A proline on an exposed helix of N-acyl homoserine lactonase, an enzyme from Alphaproteobacteria, is the landmark of this site, with charged neighbours and a histidine-lined pocket nearby. The binder is a 92-residue minibinder. Every structure and verdict on binding here is predicted by computer, and none has been measured.

Target sequence: MLGTLDKSASRLARGNLTVTALSDGYLDIPAAYFSNVTQTEQDAVSPSTRFGANTWLIETGTRKILVDAGSGEYLKERFPASGTLTWQAPEKTEERAAVTDIVITHMHADHIGGLSLNGSCLFPNAEIHVQAAEWDFWTDEALLTSVPEDKRPLVGLIQALAKPVGNQLRLHRGDTDLGDGITLLSAPGHTPGHQALHLSSGSKEAILLADVVVSDVLQFANPDVRYALDSDPDLAVKTRRALFDRLSADRIPFAATHLYTDRFGCLETRDNGFAFVEI

Starting binder: ASEALYALILVLLDPQNDDEELEELMEEFEEVAEENEDSEATQEFYEKAKEIYDEYDDFTEIVVKIFAAMMDYFAIEAGNEDAQESSYAFVV

Predicted complex (target, then binder):
Amino acid sequence: MLGTLDKSASRLARGNLTVTALSDGYLDIPAAYFSNVTQTEQDAVSPSTRFGANTWLIETGTRKILVDAGSGEYLKERFPASGTLTWQAPEKTEERAAVTDIVITHMHADHIGGLSLNGSCLFPNAEIHVQAAEWDFWTDEALLTSVPEDKRPLVGLIQALAKPVGNQLRLHRGDTDLGDGITLLSAPGHTPGHQALHLSSGSKEAILLADVVVSDVLQFANPDVRYALDSDPDLAVKTRRALFDRLSADRIPFAATHLYTDRFGCLETRDNGFAFVEI
Amino acid sequence: ASEALYALILVLLDPQNDDEELEELMEEFEEVAEENEDSEATQEFYEKAKEIYDEYDDFTEIVVKIFAAMMDYFAIEAGNEDAQESSYAFVV
Repeated sequence: MLGTLDKSASRLARGNLTVTALSDGYLDIPAAYFSNVTQTEQDAVSPSTRFGANTWLIETGTRKILVDAGSGEYLKERFPASGTLTWQAPEKTEERAAVTDIVITHMHADHIGGLSLNGSCLFPNAEIHVQAAEWDFWTDEALLTSVPEDKRPLVGLIQALAKPVGNQLRLHRGDTDLGDGITLLSAPGHTPGHQALHLSSGSKEAILLADVVVSDVLQFANPDVRYALDSDPDLAVKTRRALFDRLSADRIPFAATHLYTDRFGCLETRDNGFAFVEI
Repeated sequence: ASEALYALILVLLDPQNDDEELEELMEEFEEVAEENEDSEATQEFYEKAKEIYDEYDDFTEIVVKIFAAMMDYFAIEAGNEDAQESSYAFVV
């Protein structure tokens, strides 16, 4: 009965770049994690709201660039509909080996969980691109003892998933041209070194926003809505508003990790906020 | 109990861990439970961990599921009354 849900993944061509959405499922997120909301907004996400879990494959003719790696098996107990990418599956050995690059937008477990297994990186031929601010924050040995006790196991998981990357790691500092029309954009706030991707080929472009926006229900209409898991909520809102202004002014197609759609869209201004219009 | 279980989570997630180390780890979980008979959270964690260890054959699946049970334990010990809803709050 998943035949209609198994229809072709969203695919967008930008000149000689092809961008294919690869869904890792979805996560139902409690309404309590949103603040700076009106009662109507709170009601719209109560008791919970559904987050997509999108990743992307960008093909340039010579490179296969994976944008985030999903949650692996690590979140299925709490989020039973997550982890559908199954990168660890034996039948995906050749597909994993063909990935030339991985861009990690940030190091939350739902973005790096499929990166490694049993102390080995699952993508043996990939250069793995991370902002230095993100890597340094999460791999700091002092972090394990400085976070609240209930968050220490998650930090430990992130560090265990990151360690096998080894010499495949490519650290970047701010906006970085990766070549082939792909630019890393520093987009901090959700995490200290969060990054988005700008894609350009000829006159065509798109942006992958990752977690600059997390709620399609709330944050387009009200970009000031705060999310409890933003490491710096004020900066996250500032980053979101700046990118939304750019996306709407220049009419740039974009997609994001947690929208409950894998399609690209554009932003239209509406009153004091925006509306997402699928293309 | 929290300090002892925290030290054991570092062993659980060690990328060099194998089946023998997992068996030793289960013995250490049992010892922690025996030393903390009055802790309902510790007893619930151990009962769940043992159930997982006995039910599943795949090493990685066992490690991942025991890790999830440890997350619930630490959320409870931190005083979070909605432990299951909050234990994964920091992954998205």

That proline, target Pro153, meets binder Ile9 of helix 1 and Phe67, Met71 and Phe74 of helix 4, while the binder's tail reaches into the pocket. Each step mutates the incumbent, the best design so far, and is judged against it.

Q: What follows from changing binder Phe74 to Gln in helix 4 and Glu85 to Ala in helix 5?

A: Predicted affinity decreases, so the starting design stays. Phe74 rests on target Glu149 and Pro153, and Glu85 makes a backbone hydrogen bond to target Tyr33. The variant cannot be placed reliably, and this step cannot separate the two mutations.

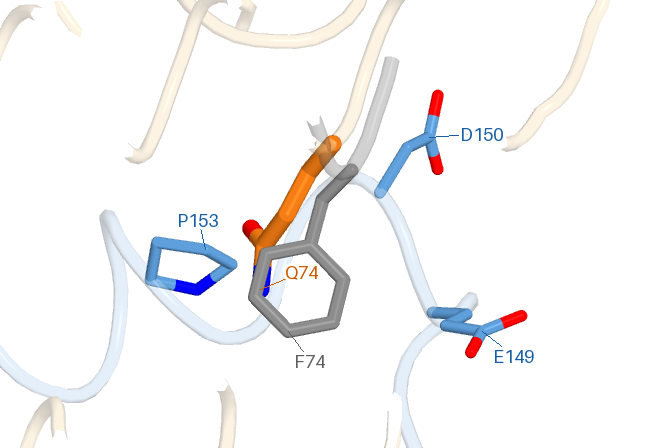
Phe74 to Gln beside target Glu149, Asp150 and Pro153, with the old side chain gray, the new one orange and target residues blue. Each close-up shows one of several predicted models, with close polar atoms joined by dashes; the discussion ignores those that don't recur across predictions.

Q: How does Pro15 to Leu, in the loop after helix 1, fare?

A: It is predicted to bind better and becomes the incumbent. Proline touches target Gly119, whereas leucine finds no lasting partner, so local contacts do not explain the gain. Releasing proline's backbone constraint may let the binder settle differently.

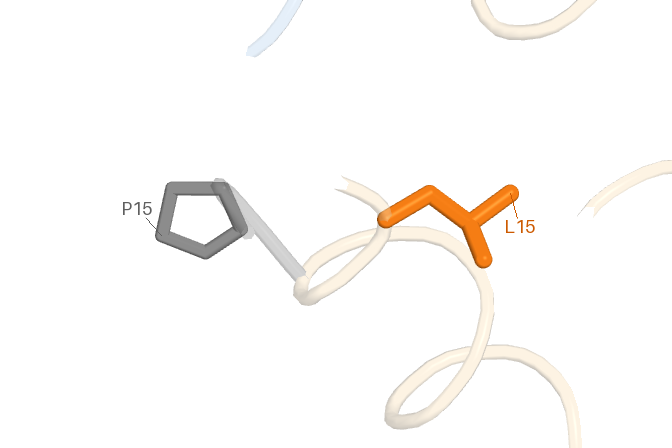
Pro15 to Leu, with the old binder overlaid on the new pose and no target residue close enough to draw.

Q: What about Ile9 to Leu in helix 1 together with Ala83 to Pro in helix 5?

A: Predicted affinity increases greatly, and both mutations are carried forward. Ile9 touches target Arg152 and Pro153, while Leu9 keeps only Pro153. Ala83 grazes target Asp150, and Pro83 has no steady partner. The binder shifts, bringing its Ser2 to target Glu149 and its Tyr6 to target Leu144 and Arg152. Better seating of helix 1 may be the reason, but neither mutation can be credited alone.

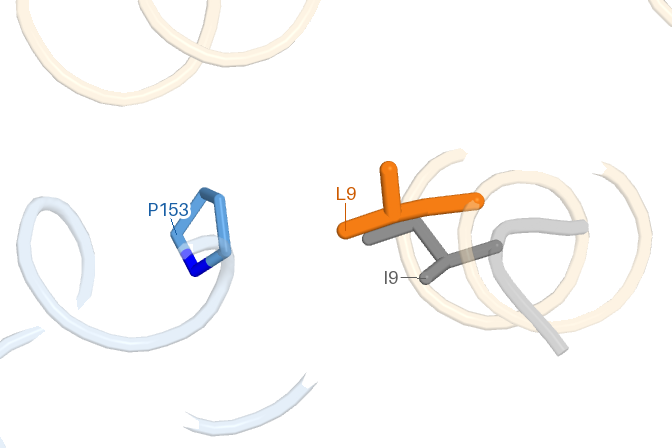
Ile9 to Leu beside target Pro153, with the old binder overlaid on the new pose.

Q: What does Lys65 to Tyr do in helix 4?

A: It is predicted to diminish binding sharply and is dropped. Lysine forms a salt bridge with target Glu77. In a shifted pose, tyrosine instead lies against target Tyr74 and hydrogen-bonds to the backbone of target Glu73, apparently a poor trade for the charge pair.

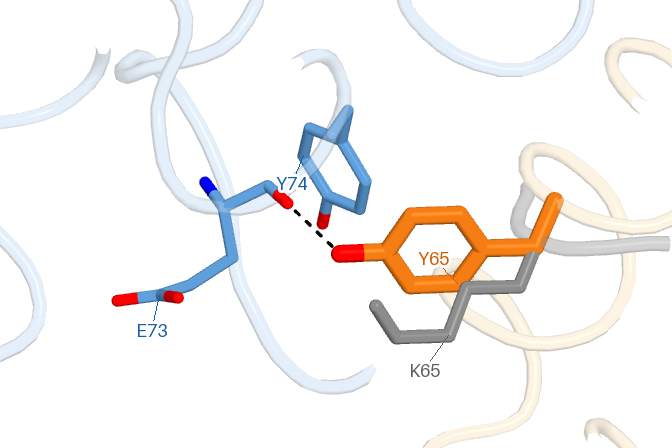
Lys65 to Tyr with target Glu73 and Tyr74.

Q: How do Ser86 to Arg and Ser87 to Met, both in helix 5, compare?

A: The variant is predicted to bind far worse, and the incumbent stands. The serines only brush target Asp150 and Leu154, respectively. As the binder moves, Met87 reaches target Pro30 and Tyr33, but Arg86 sits near target Arg78. Repulsion between these positive charges may contribute, though neither mutation is tested alone.

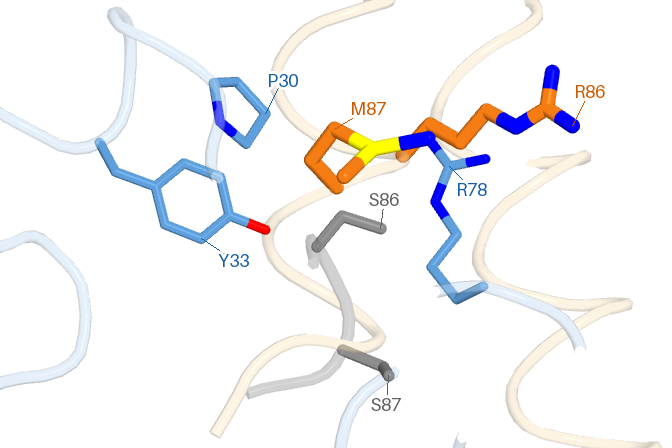
Ser86 to Arg and Ser87 to Met with target Pro30, Tyr33 and Arg78.

Q: What comes of Asn17 to Thr, in the loop after helix 1, with Phe90 to Asn in the tail?

A: Predicted affinity decreases steeply, and neither is kept. Thr17 gives up a hydrogen bond to target Asn118. Phe90 nestles against target Trp138, Lys151 and Val155, its backbone bonded to that of target Ala109. Asn90 turns to target Tyr33 and Leu229 in an altered pose. Either loss could matter.

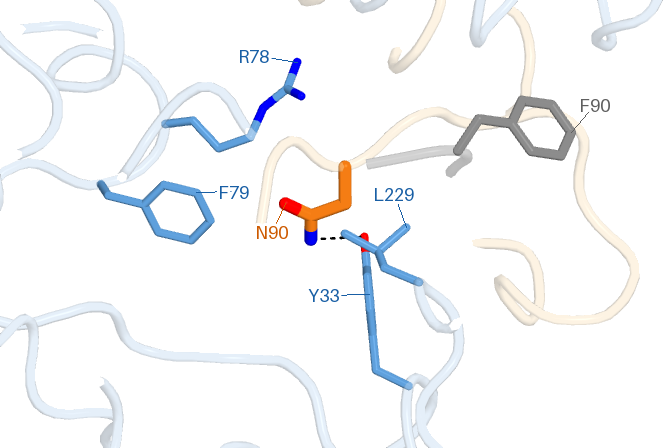
Phe90 to Asn with target Tyr33, Arg78, Phe79 and Leu229.

Q: And Phe90 to Asn by itself?

A: This too is predicted to bind far worse and is set aside. Asn90 touches target Lys151 and Leu154, but loses Trp138, Val155 and the bond to Ala109, and the pose changes. This mutation alone suffices for a large loss, probably because a small amide cannot fill a greasy recess as the ring does.

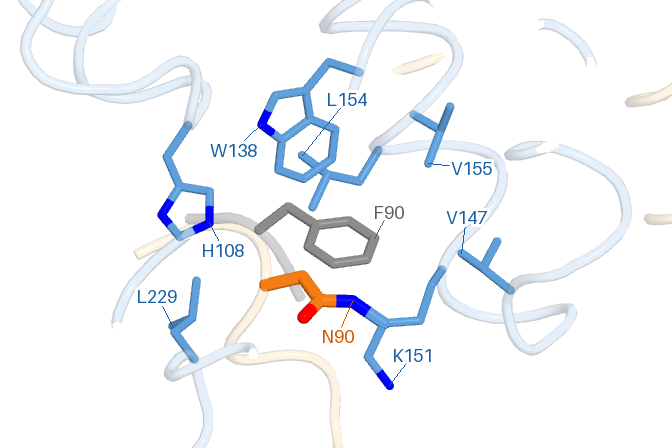
Phe90 to Asn with target residues including Trp138, Lys151, Leu154 and Val155.

Q: What is the effect of Asn80 to Val, in the loop between helices 4 and 5?

A: It is predicted to boost binding and joins the incumbent. Asparagine hydrogen-bonds to target Asp150, while valine simply leans on it. Binder Gln84 and Ser87 gain hydrogen bonds to target Arg78, so the benefit may come from how the loop positions helix 5.

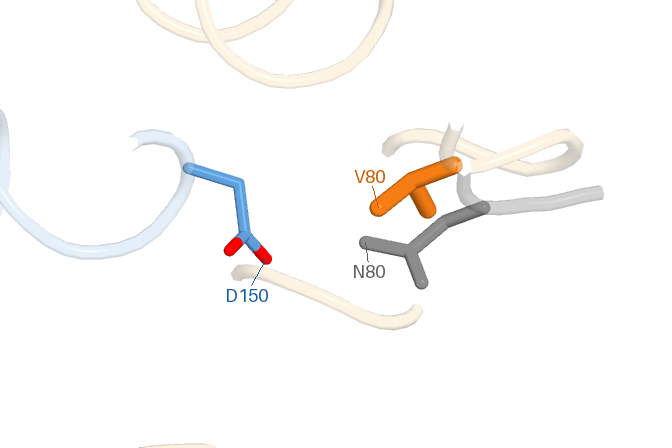
Asn80 to Val beside target Asp150.

Q: How does helix 4 take Ala68 to Ile?

A: Predicted affinity decreases greatly, so alanine stays. Alanine sits against target Glu77, whereas isoleucine meets target Leu157 and the binder shifts, losing polar links from helix 1 to target Glu149 and, through binder Glu3, Arg152. The branched side chain probably needs more room than this position offers.

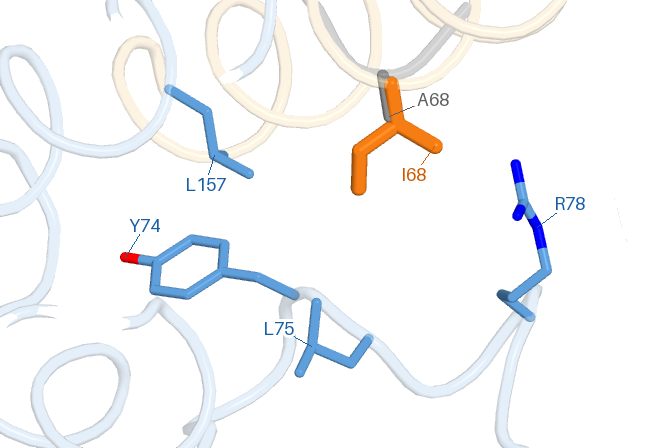
Ala68 to Ile with target Tyr74, Leu75, Arg78 and Leu157.

Q: What happens with Val91 to Ile in the tail?

A: It is predicted to bind worse and is not kept. Isoleucine retains valine's contacts with target Phe79 and Asp110 and adds Leu75 and Leu154. These contacts do not explain the decline, though crowding is possible.

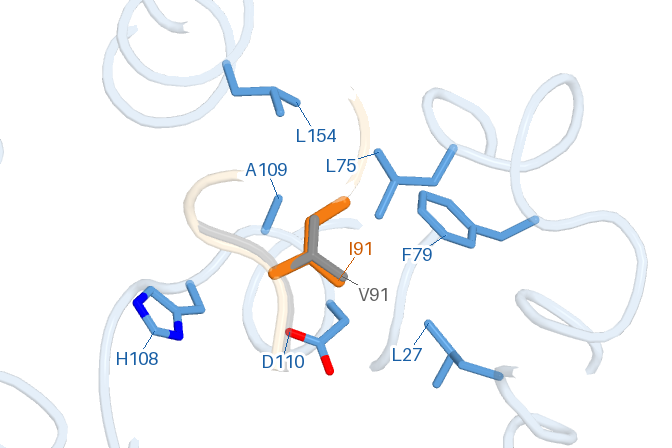
Val91 to Ile with target residues including Leu75, Phe79, Asp110 and Leu154.

Q: What about Ala89 to Ile, also in the tail?

A: The mutation is predicted to diminish binding, and the incumbent holds. Isoleucine keeps the contact with target Lys151 and adds Leu229. However, hydrogen bonds from binder Gln84 to target Arg78 and binder Val92 to target His106 disappear, suggesting that the bulk disturbs neighbouring contacts.

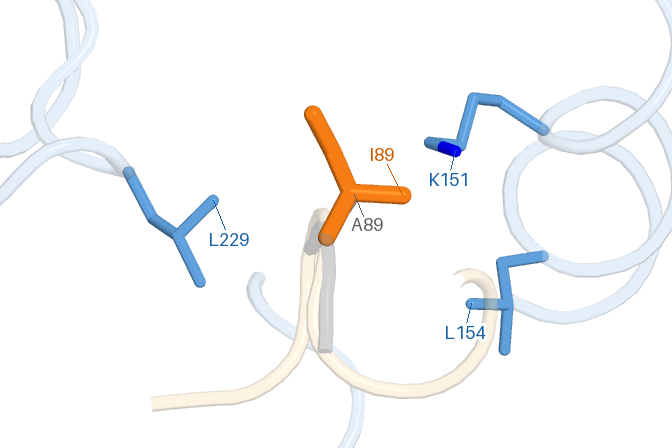
Ala89 to Ile with target Lys151, Leu154 and Leu229.

Q: Where does Ala78 to Pro, in helix 4, lead?

A: The variant is predicted to bind much worse and is discarded. Alanine touches target Asp150, but proline makes no lasting contact and the binder moves. Proline lacks the backbone NH used in helical hydrogen bonds, so it may distort this end of the helix.

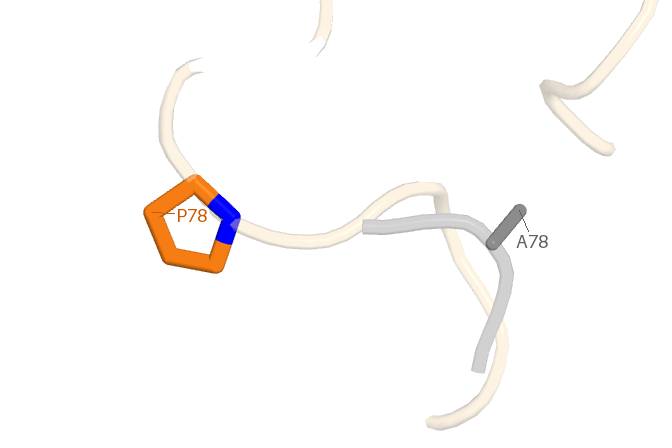
Ala78 to Pro, with no target residue near enough to show.

Q: How does Leu13 to Gly in helix 1 turn out?

A: Predicted affinity decreases sharply, and leucine remains. Leucine spans target Tyr74, Leu157 and Ala160, while glycine merely skims target Leu144 in a shifted pose. Glycine likely costs both hydrophobic burial and helix stability.

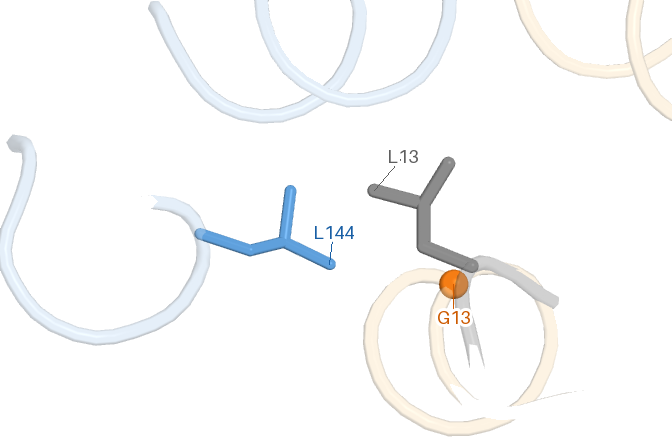
Leu13 to Gly beside target Leu144.

Q: What does Tyr88 to Lys do in helix 5?

A: It is predicted to bind worse, leaving the incumbent in place. Tyrosine covers target Ile29, Pro30, Tyr33 and Phe79, of which lysine keeps only Phe79. This largely nonpolar patch seems to suit a broad ring, and new backbone hydrogen bonds nearby apparently do not compensate.

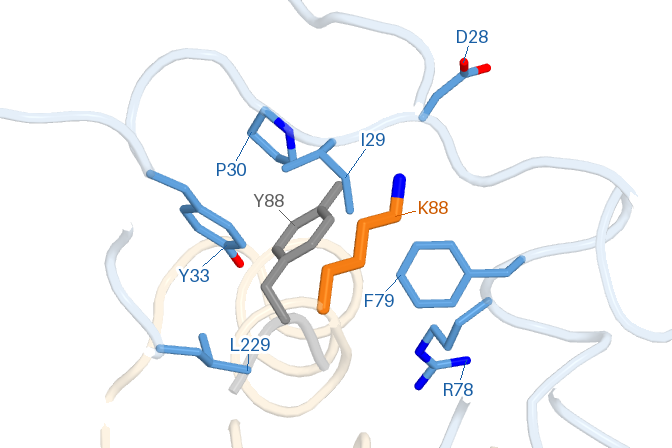
Tyr88 to Lys with target residues including Ile29, Pro30, Tyr33 and Phe79.

Q: What follows from Phe74 to Lys in helix 4?

A: It is predicted to diminish binding greatly and is dropped. The ring lies on target Glu149 and Pro153, and the lysine variant has no trustworthy placement, despite the chance of pairing with that glutamate. Together with the earlier glutamine variant, this suggests that nonpolar packing matters more here than polar pairing.

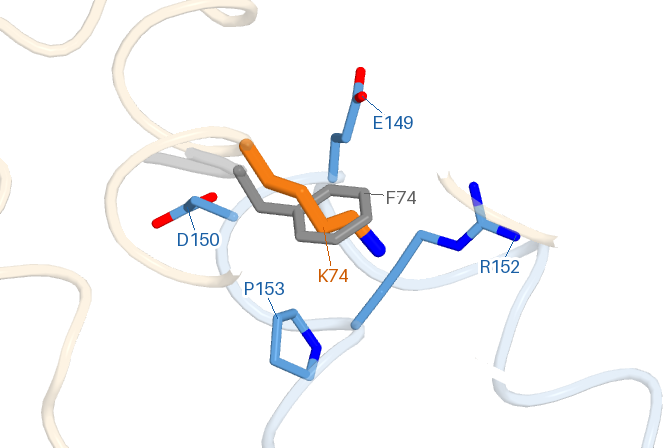
Phe74 to Lys, overlaid on the earlier design's pose, with target Glu149, Asp150, Arg152 and Pro153.

Q: How does Val80 to Arg, in the loop after helix 4, combine with Ala89 to Ile?

A: Predicted affinity decreases steeply, and neither is retained. Arginine loses valine's contact with target Asp150 and forms no salt bridge, while Ile89 touches target Tyr33 and Leu229 as well as Lys151. Since Ile89 alone costs less, Arg80 probably adds to the loss.

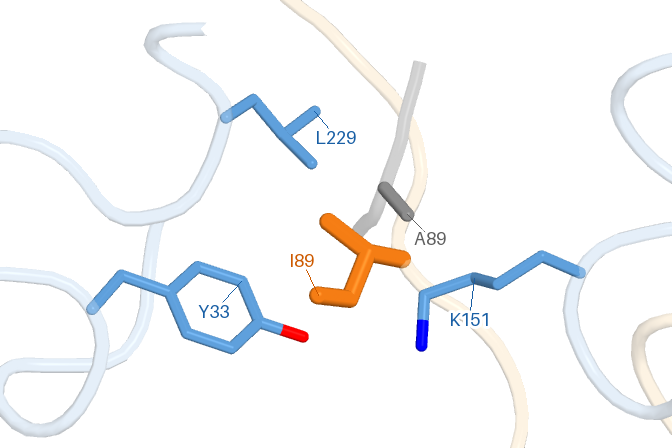
Ala89 to Ile with target Tyr33, Lys151 and Leu229.

Q: What is the effect of Tyr6 to Gln in helix 1?

A: Predicted affinity is essentially unchanged, and the incumbent stays. Tyrosine rests on target Leu144 and Arg152. Glutamine still touches the first and hydrogen-bonds to the second, which may offset the loss of the ring and of binder Glu3's salt bridge to that arginine.

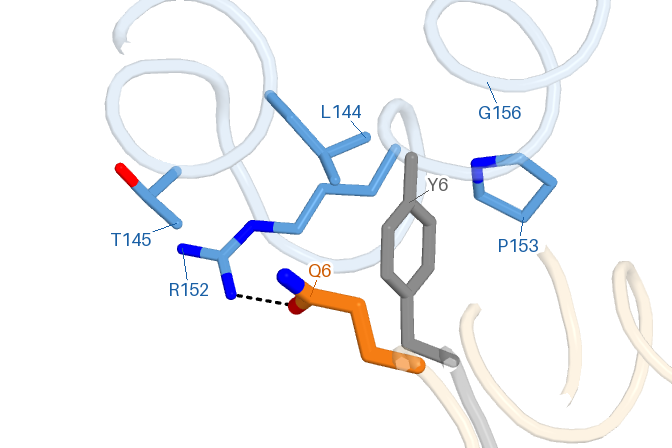
Tyr6 to Gln with target residues including Leu144, Arg152 and Pro153.

The best design overall carries Ile9 to Leu, Pro15 to Leu, Asn80 to Val and Ala83 to Pro. It is predicted to bind far better than the start, with a confidently modelled interface.

Final binder: ASEALYALLLVLLDLQNDDEELEELMEEFEEVAEENEDSEATQEFYEKAKEIYDEYDDFTEIVVKIFAAMMDYFAIEAGVEDPQESSYAFVV

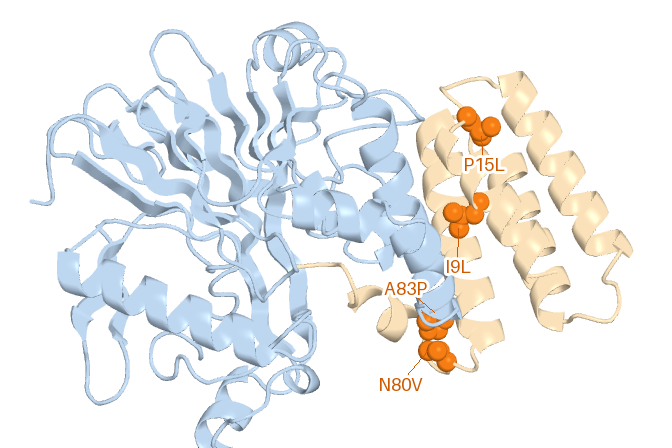
The final complex, with the target pale blue, the binder pale orange and side chains that differ from the start as orange spheres.

The predictions favor a binder with hydrophobic anchors: Phe74 on target Pro153, Phe90 against target Trp138 and Val155, Tyr88 over target Ile29, Tyr33 and Phe79, and Leu13 on target Leu157 and Ala160. They also favor a positive charge at binder position 65, facing target Glu77. In the model, binder Val92 ties its backbone to the pocket's histidines, though no step tests it.

Around these anchors, the predictions prefer binder Leu15, Val80 and the pairing of Leu9 with Pro83, and accept tyrosine or glutamine at position 6. They argue against extra bulk at binder positions 68, 89 and 91, polar replacements for the aromatic anchors, glycine at 13, proline at 78, Arg86 combined with Met87, and probably arginine at 80.